Target, an AlpA family transcriptional regulator from Zoogloea: MERTQPQSLLPIRSVQAQTNLGRTKIYDLIRKGDFPAPIKLGARTARWPAAAIDAWIQKKIDAQAAA

Starting binder, a 125-residue nanobody: QVQLVESGGGSVQAGGSLRLSCAASGKISSLYFVGWFRQAPGKEREGVAALLVKYGRTYYADSVKGRFTVSLDNAKNTVYLQMNSLKPEDTALYYCAAVRKATLRVFSPEDYDYWGQGTQVTVSA

Predicted complex (target, then binder):
Amino acid sequence: MERTQPQSLLPIRSVQAQTNLGRTKIYDLIRKGDFPAPIKLGARTARWPAAAIDAWIQKKIDAQAAA
Amino acid sequence: QVQLVESGGGSVQAGGSLRLSCAASGKISSLYFVGWFRQAPGKEREGVAALLVKYGRTYYADSVKGRFTVSLDNAKNTVYLQMNSLKPEDTALYYCAAVRKATLRVFSPEDYDYWGQGTQVTVSA
């Protein structure tokens, strides 16, 4: 329950909030290889490492700023 | 709601420096981007420099890269734009702007929700 690590695992709602992407768009991007794949913690539980989401966000903004 | 107030504008000769300040009424740590835009007469508003607040990452338009530096003072809840080696083409009304909602477009004015009233920078030859 205590979150003391920088490597937290994010649920879909947090990923959506941090990226402003809908669930369908996130999974479409995963299918295309353009978004970090989740870690499955159970049959219906997907989580994303916070560091992977952070890296993806920064990479995409860097690319947009350079275009 | 966040209110932004710019200050520090003025007139300077080419090669000079100015430092703009953007004081915020709400906590800057809650914002996604805080950035600087400028608009010269007869031109469209363009992005100059911006801070991706969560990561402390900075972005600059090519025309100002190496000359301008954006920074944040959390204690004063203020974002700065240090402008060095100023050129006549830097003459413009400079706006501080911010957005709370995540976006991938750092220099698109339409994505920014909060705007100051602007501070004039005039650079003479």

The site is mostly helical: target A17, Q18 and T19, the adjoining loop residue N20, and a stretch from D54 to A65. Numbering runs sequentially along each chain, without an antibody scheme. Binder Y32 and F33 in CDR1, L52 and Y59 in CDR2, and L104 and V106 in CDR3 gather around target I61. CDR2 also makes polar contacts with target Q18, D54, Q58 and D62, while CDR3 reaches T19 and N20.

All structures and binding effects here come from computation, and none has been measured. The starting binder is the first lead.

## Design 1: A102→V and L104→Y

With A102→V and L104→Y introduced in CDR3, predicted affinity falls sharply. In the lead, A102 rests on target T19 and forms a backbone hydrogen bond to N20, while L104 lies against target W56, K60 and I61. Both replacements add bulk, but the variant has no reliable pose to show which causes trouble.

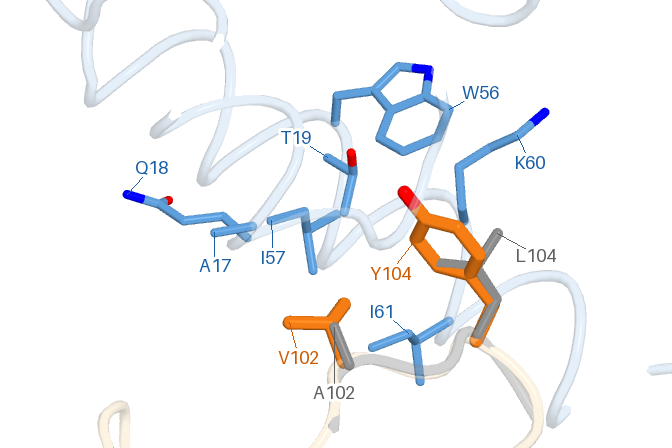
L104→Y and A102→V laid onto the earlier pose, with old side chains gray, new ones orange and target residues, including T19, W56 and I61, blue. Here and below, any dashes link polar atoms that lie close in one sampled model; some don't hold up in repeat predictions, and the text doesn't count them.

## Design 2: Y55→N

Incorporating Y55→N in CDR2 greatly reduces predicted affinity. The tyrosine hydrogen-bonds to target D54 and lies against D54 and Q58. Asparagine can also donate a hydrogen bond, but probably lacks the reach and surface to stand in for the ring. No dependable pose emerges.

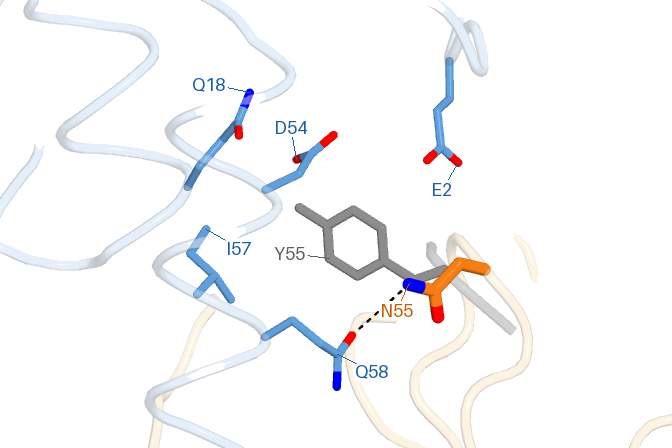
Y55→N with target Q18, D54, I57 and Q58.

## Design 3: Y32→W and L104→Y

Y32→W with L104→Y leaves predicted binding far below the current lead's. Both original residues touch target I61, from CDR1 and CDR3 respectively, and both replacements are larger. Crowding is conceivable, but the binder's placement is too uncertain to tell.

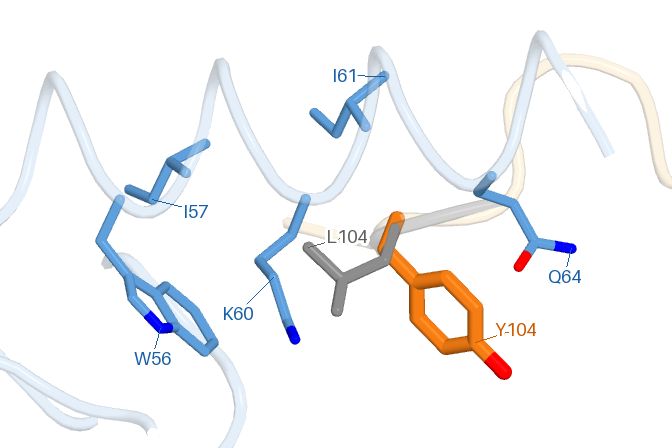
L104→Y laid onto the earlier pose, near target W56, K60 and I61.

## Design 4: L104→Y

The modelled interaction between the target and the L104→Y variant suffers badly. The pose is again unreliable, so this change alone is enough to upset the starting design. With these neighbors, leucine may fit against target W56, K60 and I61 more readily than a rigid ring with a polar tip.

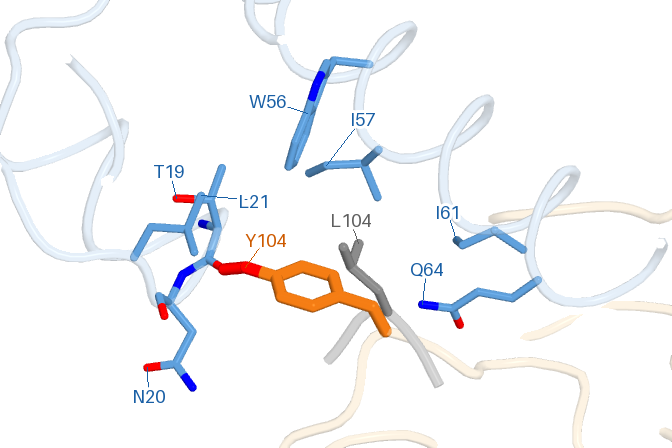
L104→Y with target T19, W56, I57 and I61.

## Design 5: K54→E and R105→Q

Applied to the current lead, K54→E and R105→Q strongly disfavor predicted binding. Binder K54, in CDR2, hydrogen-bonds to target Q18 and forms a salt bridge with target D54. R105, in CDR3, rests on target Q64. Glutamate could repel the aspartate, but with paired changes and no trustworthy pose, the cause stays open.

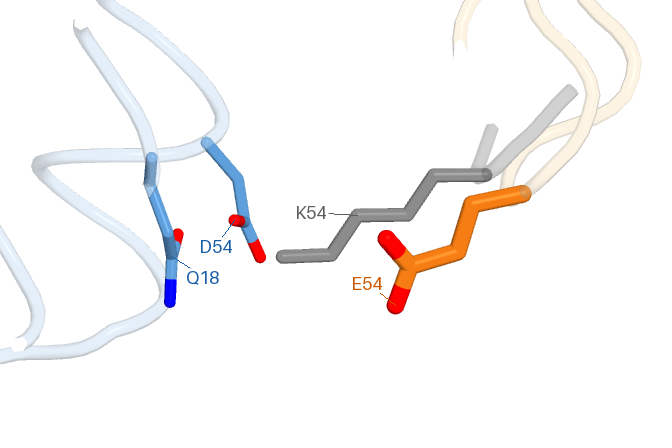
K54→E laid onto the earlier pose, beside target Q18 and D54.

## Design 6: A102→V

With A102→V introduced alone, predicted affinity falls. Valine spreads across target Q18, T19 and N20, but the backbone hydrogen bond to N20 disappears, as does binder K101's contact with that residue. Here the added surface apparently fails to repay those losses. The starting binder remains the lead.

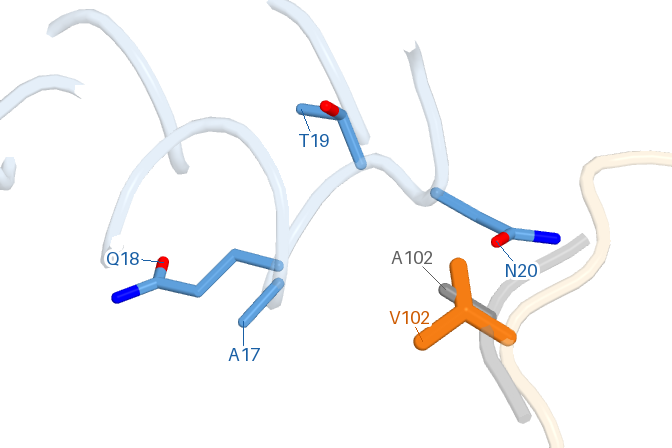
A102→V with target A17, Q18, T19 and N20.

## Design 7: T103→N

Incorporating T103→N in CDR3 is predicted to reduce affinity steeply. Threonine only grazes target I61, so direct contacts do not explain the result, and the variant cannot be placed with confidence. The branched side chain may help shape the loop.

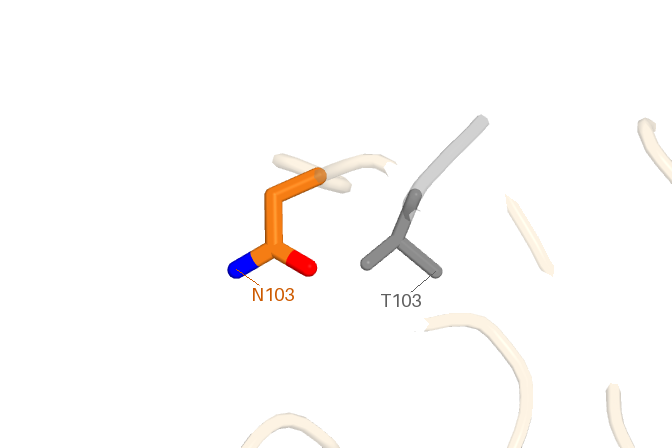
T103→N, with no target residue close enough to draw.

## Design 8: Y32→W and A102→V

Y32→W with A102→V improves predicted binding over the current lead. The ring at 32 shifts from target I61 to I57, another hydrophobic partner. V102 covers target Q18, T19 and N20, this time keeping the backbone hydrogen bond to N20. Binder K54 loses its salt bridge with target D54, and K101 its contact with N20.

Only W32 separates this design from design 6, so tryptophan helps when valine is present, perhaps by seating the loops differently. Both changes carry forward.

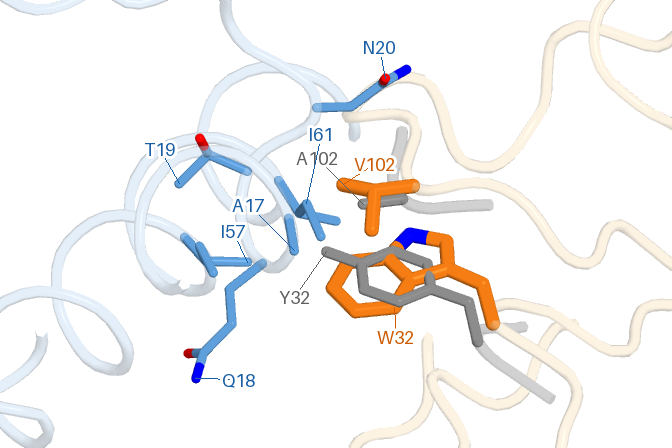
A102→V and Y32→W with target Q18, T19, N20, I57 and I61.

## Design 9: R57→K and V106→P

The modelled interaction between the target and the R57→K, V106→P variant benefits. In CDR2, lysine keeps arginine's salt bridge with target D62 but gives up its hydrogen bond and packing with Q58. In CDR3, proline retains valine's contacts with target I61 and A65, and neighboring F107 now reaches A65.

Proline may steady the loop, though neither change is tested alone. Both join the lead.

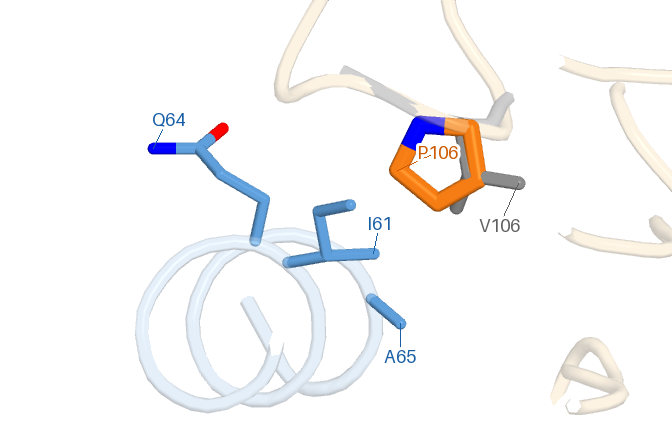
V106→P with target I61, Q64 and A65.

## Design 10: F33→Y and L104→W

Applied to the current lead, F33→Y and L104→W heavily disfavor predicted binding. F33 and L104 both press on target I61. One change adds a hydroxyl beside that nonpolar side chain and the other a large double ring. Either might fit poorly, and no credible pose separates them.

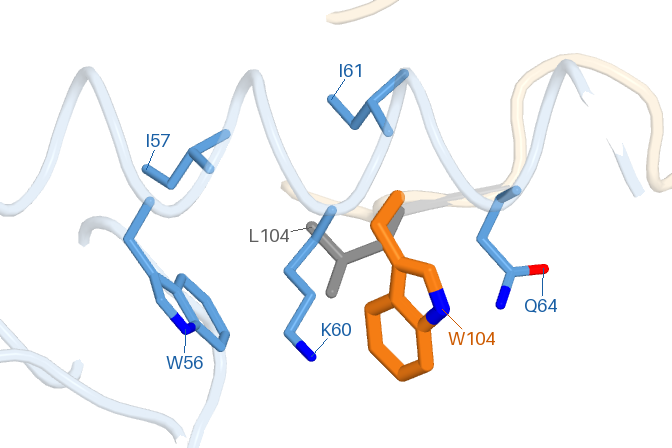
L104→W laid onto the earlier pose, near target W56, K60 and I61.

## Design 11: V102→L and P106→V

With V102→L and P106→V introduced, predicted affinity drops a long way. Leucine touches target T19 and N20 but loses Q18 and the backbone hydrogen bond. V106 still meets target I61 and A65. Elsewhere in CDR3, L104 leaves target W56, R105 leaves Q64 and F107 leaves A65. Such scattered losses suggest the whole loop shifts, through either change or both.

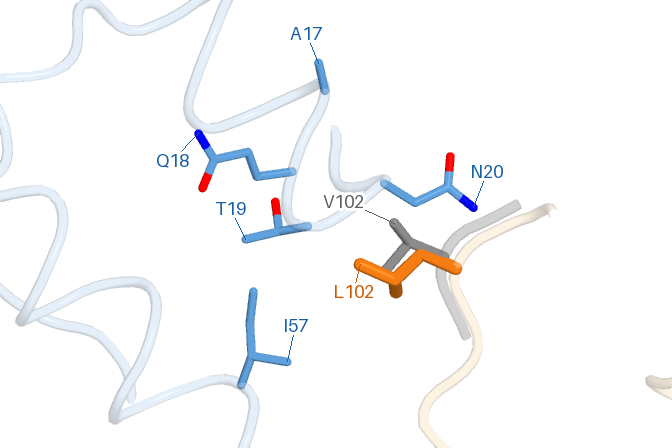
V102→L with target Q18, T19, N20 and I57.

## Design 12: Y59→S

Incorporating Y59→S in CDR2 cuts predicted affinity severely. Tyrosine lies across target I61, D62 and A65 and hydrogen-bonds to D62, whereas serine merely brushes I61 and A65. Binder K57 picks up contact with target Q58, without making up the loss. A hydroxyl seems of little use here without the ring that positions it and covers the helix.

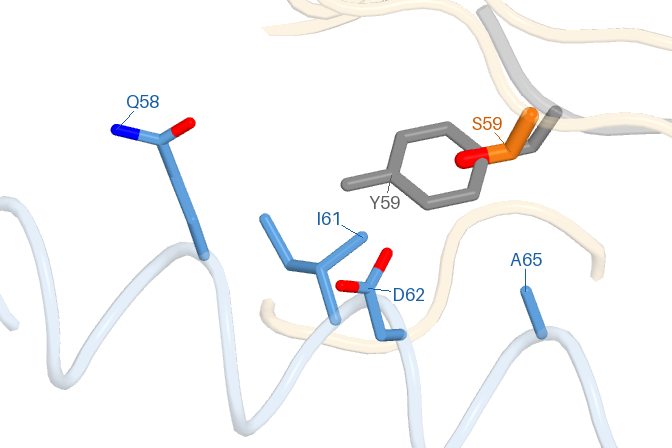
Y59→S with target Q58, I61, D62 and A65.

## Design 13: L52→P and Y55→L

L52→P with Y55→L makes predicted binding deteriorate greatly against the current lead. Proline loses leucine's hold on target I61. L55 gives up tyrosine's hydrogen bond and packing around target D54 and Q58, only skimming I57 and I61. Binder L104 also leaves I61, although P106 gains Q64. Both CDR2 changes remove contacts, so neither can be singled out.

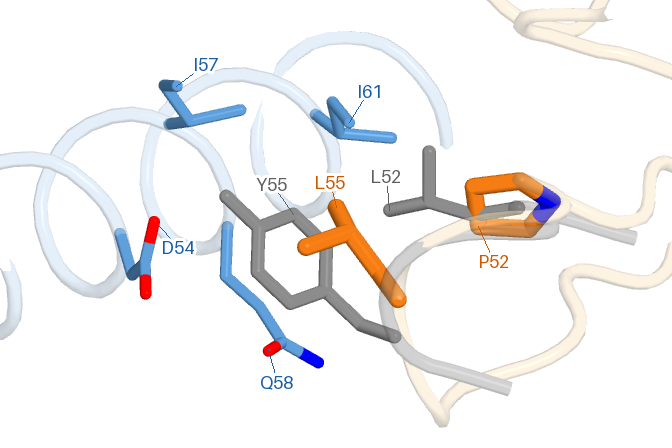
Y55→L and L52→P with target D54, I57, Q58 and I61.

## Design 14: K57→H and V102→H

The modelled interaction between the target and the K57→H, V102→H variant is much weaker. Shorter than lysine and mostly uncharged, H57 loses the salt bridge with target D62 and hardly reaches Q58. H102 rests on target Q18 and hydrogen-bonds to its backbone, but abandons T19 and N20. The new bond appears a poor trade for the combined losses.

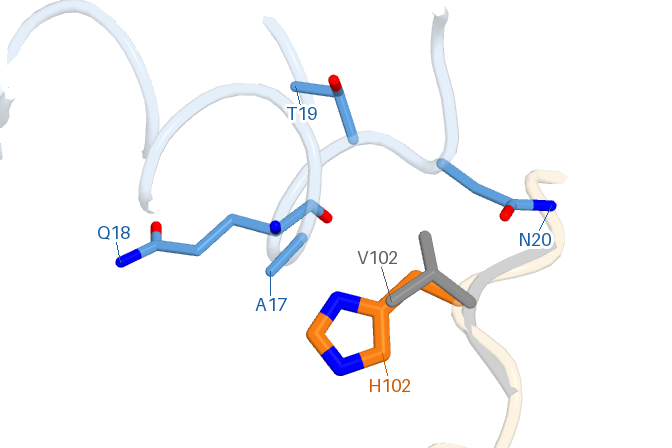
V102→H with target A17, Q18, T19 and N20.

## Design 15: L52→F and T103→P

Applied to the current lead, L52→F and T103→P are highly unfavorable for predicted binding. L52 sits against target I61, which T103 scarcely meets. Phenylalanine could crowd that spot, or proline could distort CDR3. The pose is too uncertain to decide.

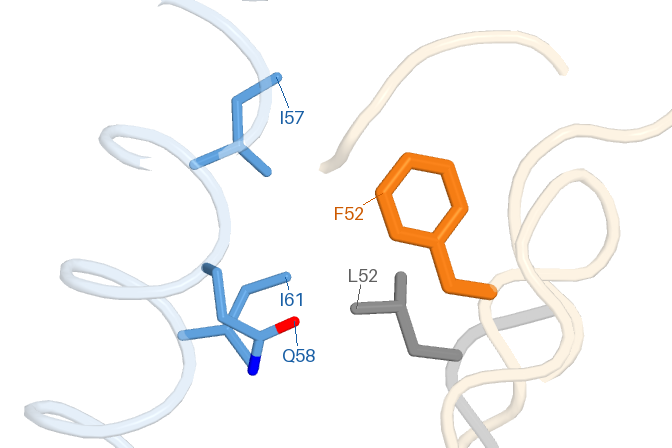
L52→F with target I57, Q58 and I61.

## Design 16: W32→V and K57→H

With W32→V and K57→H introduced, predicted affinity plunges. The changes remove the large ring lying on target I57 and the lysine paired with target D62. Either loss could matter, and there is no reliable model of the new contacts.

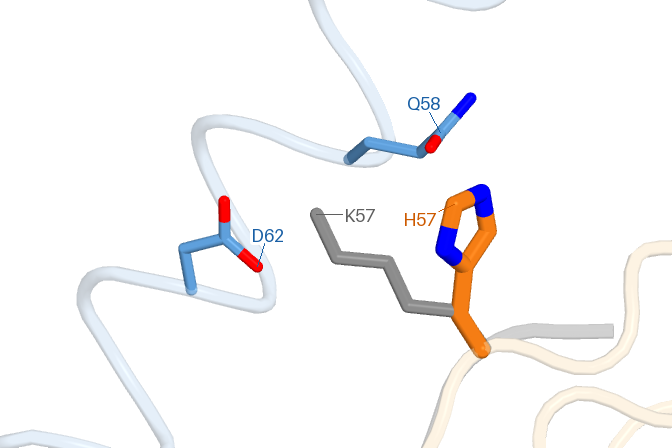
K57→H laid onto the earlier pose, beside target Q58 and D62.

## Design 17: L104→Y

Incorporating L104→Y into the current lead boosts predicted affinity. Tyrosine keeps leucine's contacts with target W56, K60 and I61, adds I57, and hydrogen-bonds to the backbone of T19, linking the two parts of the site. Binder W32 now touches I61 too, while V102 lets go of Q18. The change is kept.

The same change does badly in designs 1, 3 and 4. The lead now carries W32, K57, V102 and P106 together, which may position CDR3 so that the ring fits and its hydroxyl finds a partner. Which of them are needed is unresolved.

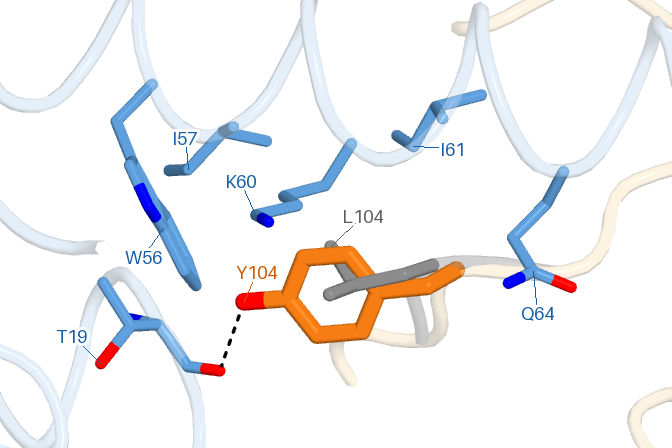
L104→Y with target T19, W56, I57, K60 and I61.

## The resulting binder

Design 17 is the best overall, combining Y32→W, R57→K, A102→V, L104→Y and V106→P. Its modelled interface is confident, and its predicted binding is far better than the starting binder's.

Final sequence: QVQLVESGGGSVQAGGSLRLSCAASGKISSLWFVGWFRQAPGKEREGVAALLVKYGKTYYADSVKGRFTVSLDNAKNTVYLQMNSLKPEDTALYYCAAVRKVTYRPFSPEDYDYWGQGTQVTVSA

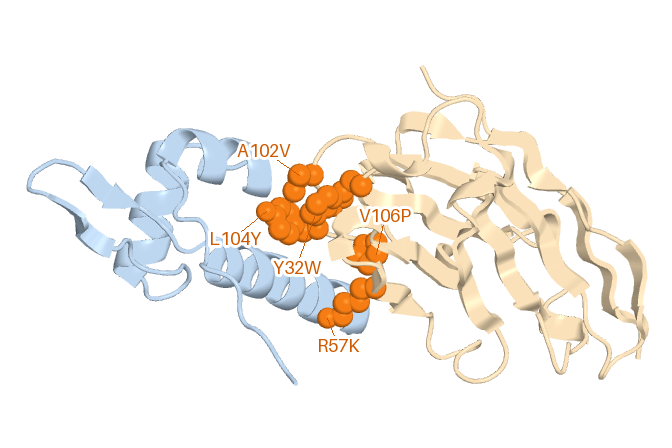
The whole final complex, target pale blue and binder pale orange, with side chains that differ from the start as orange spheres.

## What this target wants

The predictions favor a hydrophobic and aromatic cluster around target I61, supplied by binder W32, F33, L52, Y59, Y104 and P106. W32 and Y104 also cover target I57, while R105 and F107 extend the interface to Q64 and A65.

At the acidic edge, they favor tyrosine at binder 55 and 59, each offering a ring for packing and a hydrogen bond, to target D54 and D62 respectively. Small polar replacements fare badly at both. A long, positive side chain at 57 pairs with D62. Near target T19 and N20, the preferred residue at 102 is compact and preserves the backbone hydrogen bond, as valine does alongside W32.

The predictions argue against asparagine at 103, despite how little that position touches the target. Histidine at 57 or 102, leucine at 102, valine at 32, tyrosine at 33, proline or phenylalanine at 52, and tryptophan at 104 also warrant caution, though each appears only in paired changes. Finally, V102 and Y104 each lower predicted affinity when added alone to the starting binder, so they are best used with the neighbors they have in the final design.